Scientist: The target is a Verrucomicrobiota protein with an N-terminal domain like that of the type II secretion protein GspE. What is its site like?

Colleague: It spans helices and loops, mixing hydrophobic side chains with charged groups and exposed backbone. All structures and outcomes here are a model's predictions, plausible but untested by experiment.

Scientist: The target sequence, possibly a single domain, is: MRSNRLLGASLVERGLVTIEALDAANERFLELLSNASGEMRLSLLSILINEKQSLAEGKLMEYLVEEEGLGIIDVRNMEVPEELVSVTDRAECWATWTVPFDLVEDTRYLATAYYMSPAVRKFWEEKISGNIVWFAAPLETITDYLETQEAEEAKAAMVAN

The starting minibinder is: MNLAEELVKIIEKLAKQFGDFFDDIKPGLLTYVFRFYDLLSEEEKKYLIKKIKEIIEKYDKMQ

Binder F18, in helix 1, rests against target A119 and F123. What does F18P do?

Colleague: It is expected to reduce affinity sharply, and no reliable binding mode emerges. Proline removes the aromatic ring and a backbone hydrogen-bond donor, so both packing and helix probably suffer. The starting design remains the reference, our best so far.

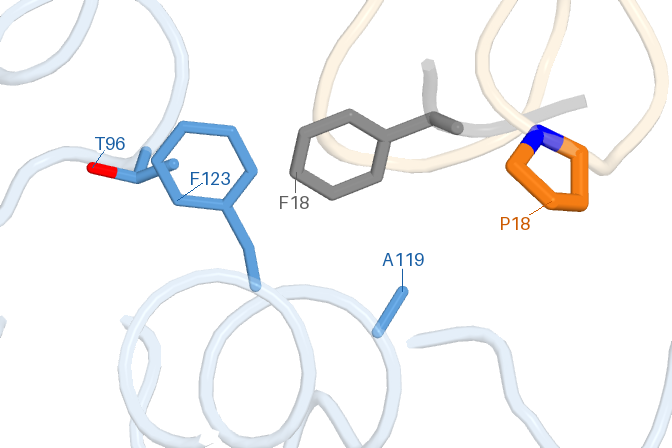
F18P is shown with the old side chain gray, the new one orange, and target T96, A119 and F123 blue. In every panel, a dashed line is a polar contact in that particular model; the text follows the consensus of the predictions, so the two can differ.

Scientist: Binder D38, in helix 2, has no consistent target contact. What about D38N?

Colleague: Predicted affinity is essentially unchanged, so the reference stays. N38 grazes target G38, and binder D24 gains contact with target A119. The charge at this peripheral position seems to matter little.

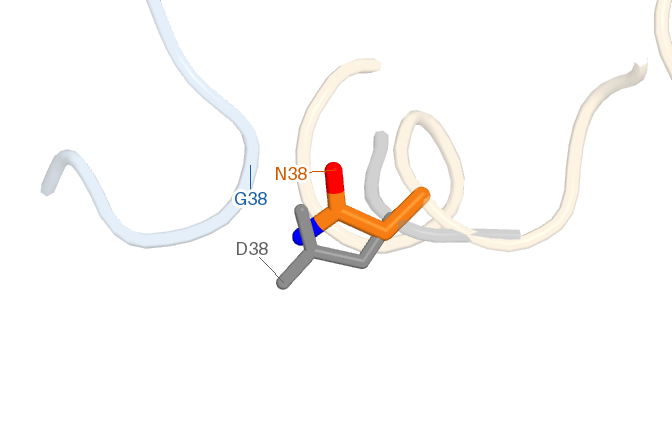
D38N is shown beside target G38.

Scientist: Binder F21, in the loop after helix 1, touches target L6 and A119. How does F21W fare?

Colleague: It ties with the reference in silico and is not kept. W21 retains both contacts and reaches target K122, suggesting room for a larger ring but little reward for it.

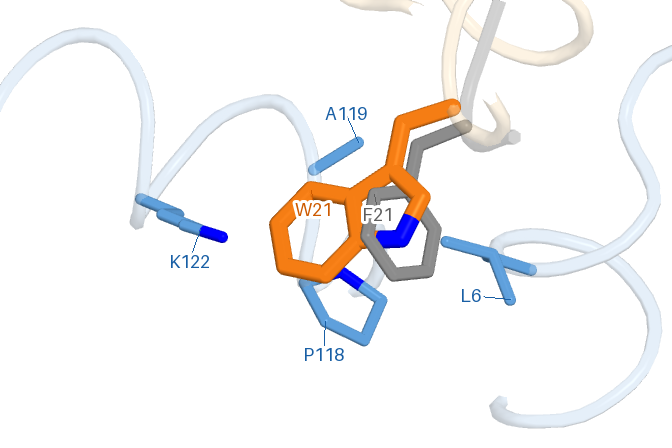
F21W is shown with target L6, P118, A119 and K122.

Scientist: Binder L30, in helix 2, lies against target L42. And L30R?

Colleague: That variant underperforms badly in silico, and its placement on the target is uncertain. A charged side chain probably suits this hydrophobic contact poorly.

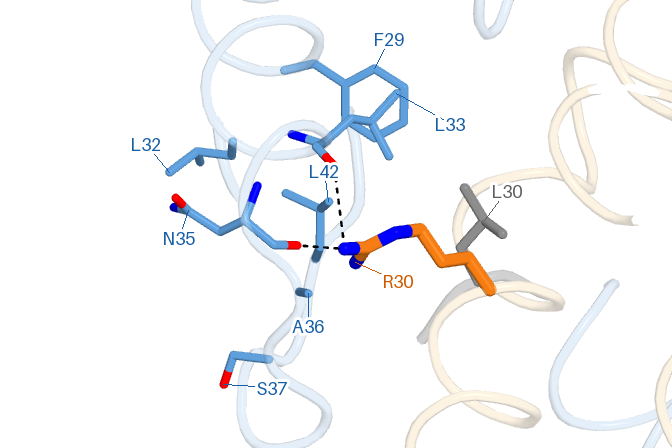
L30R is shown near target F29, L33, A36 and L42.

Scientist: Binder D20, in the loop, makes no lasting contact with the target. What happens with D20E?

Colleague: It is expected to enhance affinity and becomes the reference. E20 also lacks a regular partner, although binder D60 gains a backbone hydrogen bond with target R2. The local contacts do not explain the gain.

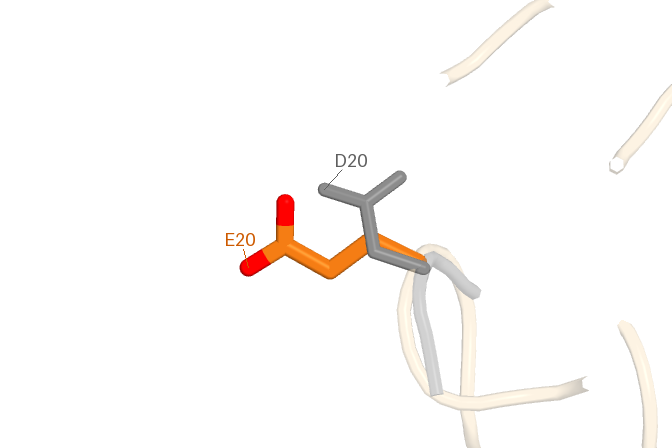
D20E is shown with no target residue close enough to draw.

Scientist: Binder D24, in helix 2, hydrogen-bonds to target S117 and the backbone of target R5, L6 and L7, and touches L6 and A119. What does D24L do?

Colleague: It is expected to reduce affinity greatly, with no dependable pose. Leucine is branched like aspartate, but its side chain cannot accept hydrogen bonds, which likely leaves those target groups unsatisfied.

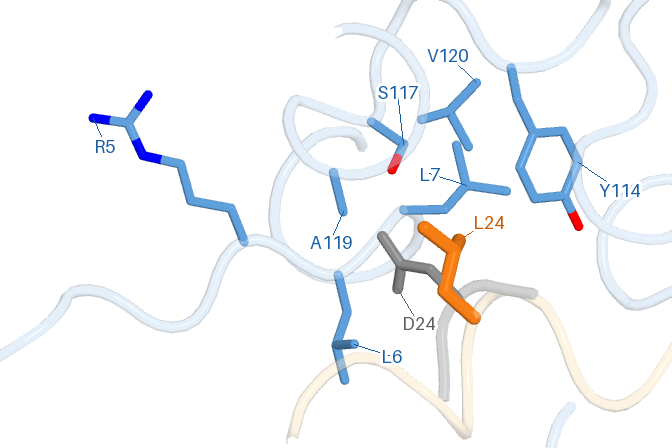
D24L is shown with target R5, L6, L7 and S117.

Scientist: Binder L29, in helix 2, sits against target A95. How about L29F?

Colleague: It underperforms the reference by a wide margin in silico, and the model cannot place it convincingly. A rigid ring may not fit the space leucine occupies.

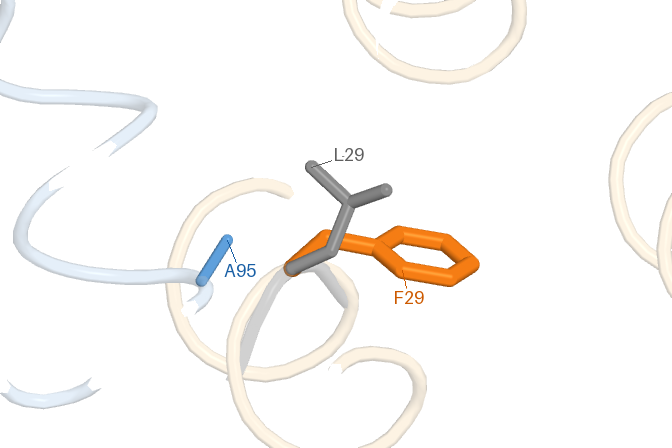
L29F is shown beside target A95.

Scientist: Back at binder F21, which meets target L6 and A119, what does F21I give?

Colleague: This edit is expected to reduce affinity. I21 keeps target A119 but loses L6, and binder K26 loses its hydrogen bond to target S3. Since tryptophan is tolerated, the position may need the reach of an aromatic ring.

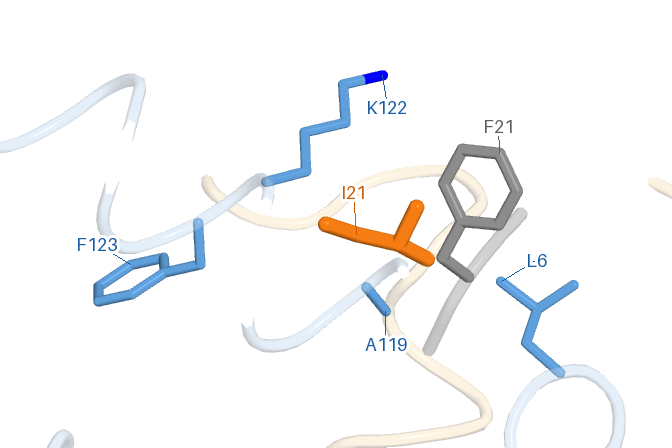
F21I is shown with target L6, A119, K122 and F123.

Scientist: Binder D24 still hydrogen-bonds to target S117 and the backbone of target R5 through L7. What about D24M?

Colleague: It underperforms heavily in silico, yielding no trustworthy complex. Flexible methionine fares poorly just as leucine does, which points to lost hydrogen bonding more than to shape.

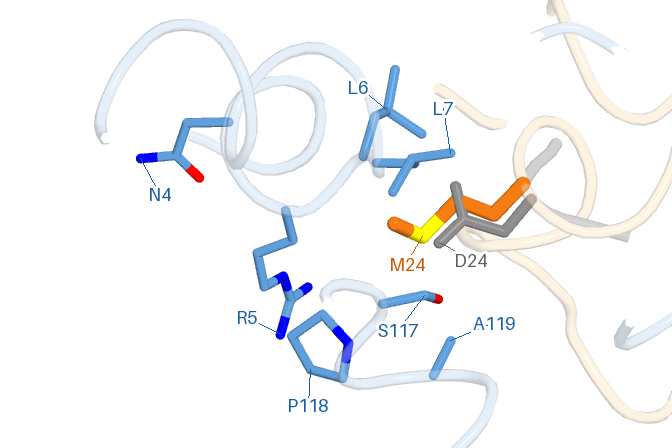
D24M is shown with target R5, L6, L7 and S117.

Scientist: Binder D23, early in helix 2, touches target R2 and S3 and shares a backbone hydrogen bond with target N4. What does D23S do?

Colleague: It is expected to enhance affinity substantially, making D20E+D23S the reference. The binder repositions, and S23 only brushes target K52. Binder L14 gains target F123, and binder P27 gains target L48 and K52. Meanwhile, binder F21 loses target L6, and binder D24 loses its bonds to target R5 and L6. A smaller, neutral residue may let the binder seat better overall, but no single contact accounts for the gain.

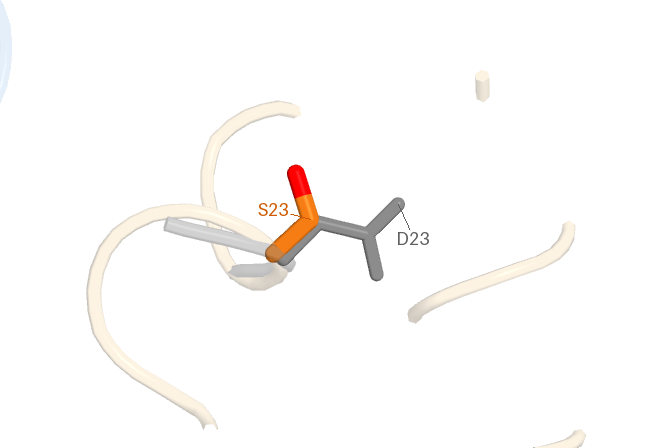
D23S is shown with the old binder laid onto the new pose and no target residue close enough to draw.

Scientist: Binder P27, in helix 2, now contacts target L48, K52 and W97. How does P27G fare?

Colleague: It outperforms the reference in silico and is carried forward. The pose moves again, with G27 lightly touching target F29 and L42. Binder F21 gains target S3, N4 and R5, while binder F34 loses target L30 and L33. Removing the proline ring may let the helix and its preceding loop settle more comfortably.

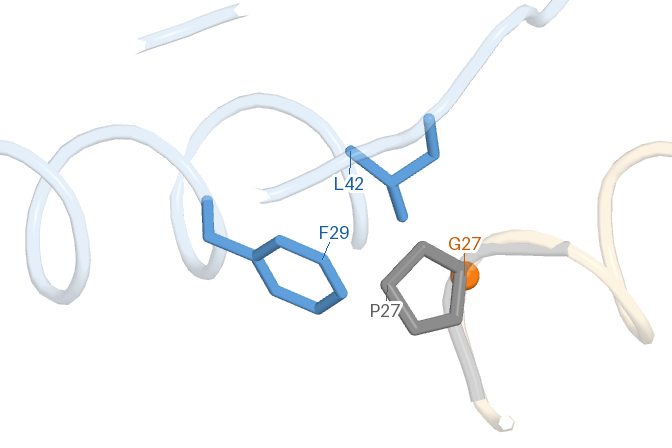
P27G is shown near target F29 and L42, with the old binder laid onto the new pose.

Scientist: Binder L29 still meets target A95. What does L29F do in this background?

Colleague: Again it is expected to reduce affinity sharply. The ring keeps the contact with target A95, but binder Q17 loses target F123 and binder F18 loses target A119. The extra bulk seems unwelcome in both backgrounds, perhaps because it displaces helix 1.

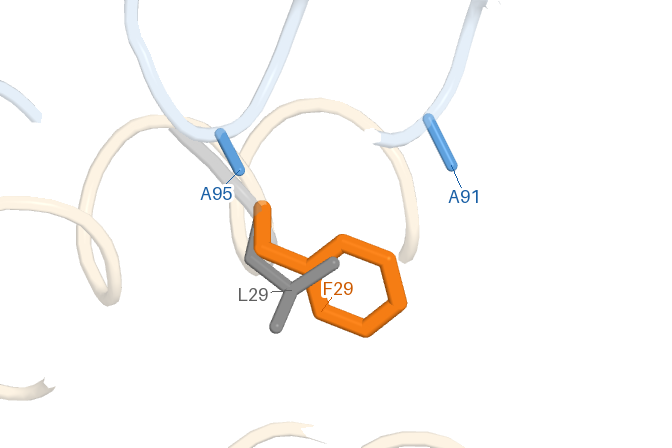
L29F is shown with target A91 and A95.

Scientist: Binder L14, in helix 1, leans on target F123. And L14I?

Colleague: It underperforms in silico. I14 contacts target A91 and E92 instead, and binder F21 loses target S3 and N4. Branching nearer the backbone probably redirects the packing, even though the residue's size is unchanged.

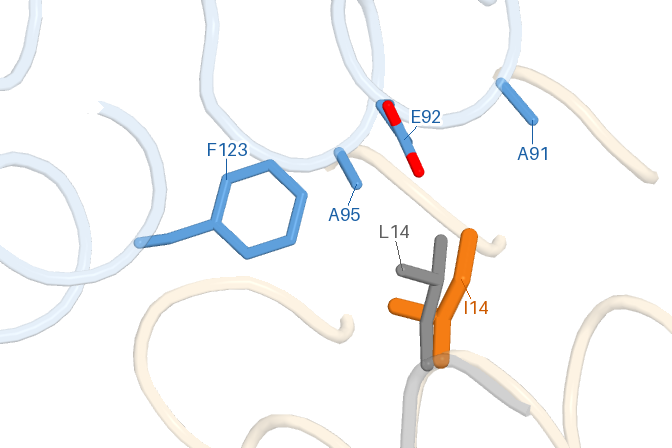
L14I is shown with target A91, E92, A95 and F123.

Scientist: Binder I10, also in helix 1, just skims target A91. What comes of I10Y?

Colleague: It is expected to reduce affinity considerably. Y10 makes fuller contact with target A91, but binder Y32 loses target R90 and binder F34 loses target S37. Accommodating the ring may disturb helix 2, although contacts gained elsewhere leave the cause unclear.

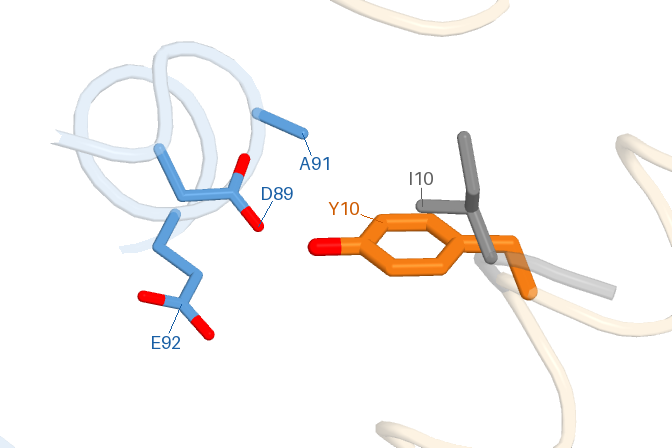
I10Y is shown with target D89, A91 and E92.

Scientist: Binder G28, in helix 2, makes faint contact with target L42, W94, A95 and W97. What about G28Q?

Colleague: It underperforms severely in silico. Q28 hydrogen-bonds with the backbone of target L42 and A95 and presses against target A95, W97 and Y114. However, binder F18 loses target A119, and binder F21 loses target N4 and R5. Glycine probably permits a close approach, so a side chain here can add local contacts while upsetting the wider fit.

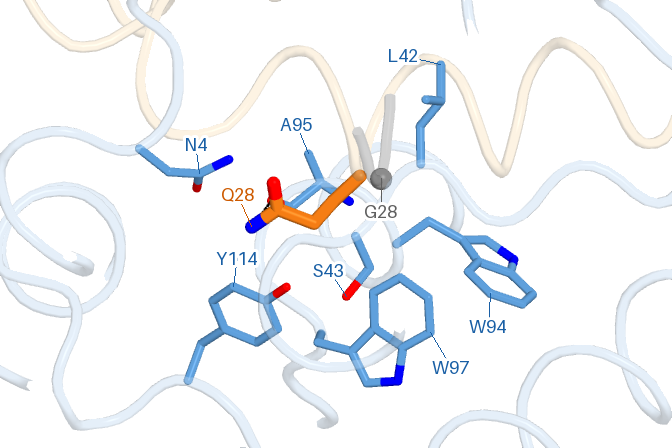
G28Q is shown with target L42, W94, A95, W97 and Y114.

Scientist: Binder F34, farther along helix 2, covers target A36, S37 and M40. What does F34Q do?

Colleague: It is expected to reduce affinity. Q34 makes only glancing contact with target G38, E39 and M40. A polar amide likely cannot replace the ring's broad surface against this loop.

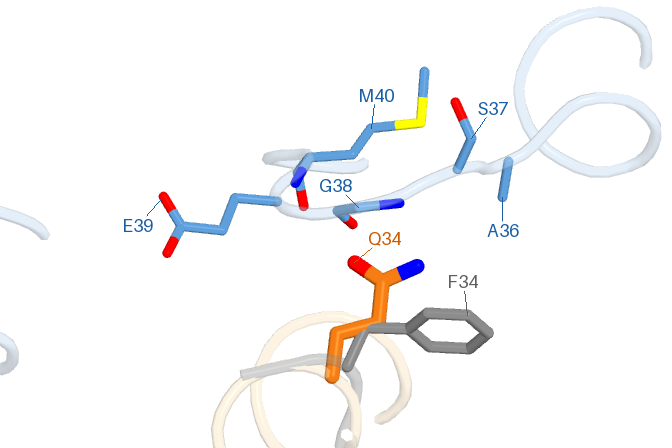
F34Q is shown with target A36, S37, G38, E39 and M40.

Scientist: Which design is best overall?

Colleague: D20E+D23S+P27G, which far outperforms the start in silico and has a confidently predicted interface. Its sequence is: MNLAEELVKIIEKLAKQFGEFFSDIKGGLLTYVFRFYDLLSEEEKKYLIKKIKEIIEKYDKMQ

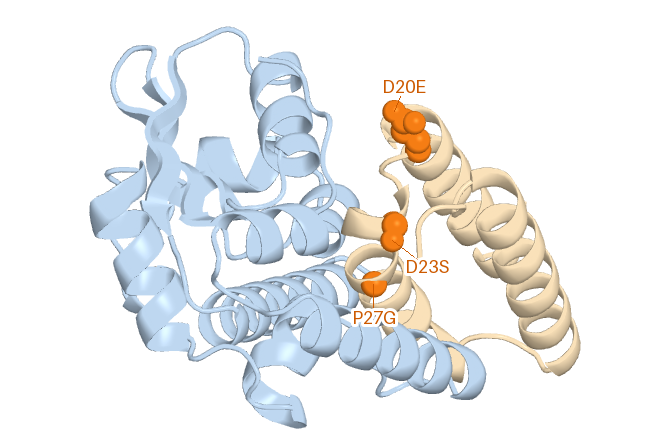
The final complex shows the target in pale blue and the binder in pale orange, with side chains that differ from the start as orange spheres.

Scientist: So what does this target want from a binder?

Colleague: The predictions favor a polar anchor amid closely fitted hydrophobic contacts. Binder D24 supplies the anchor, hydrogen-bonding to target S117 and the backbone of target L7. Aromatic rings suit binder position 18 against target A119 and F123, position 21 against the target's N-terminal loop, and position 34 against target A36, S37 and M40. Leucine is favored at binder positions 14, 29 and 30. Binder T31, Y32 and R35 meet target W94, and R35 forms salt bridges with target E147 and E150, though no variant tests those three positions.

On the binder, the predictions also favor glutamate at 20 and small residues early in helix 2, namely serine at 23 and glycine at 27 and 28. They disfavor proline at 18, hydrophobic replacements at 24, isoleucine at 14 or 21, arginine at 30, glutamine at 34, and added bulk at 10, 28 or 29.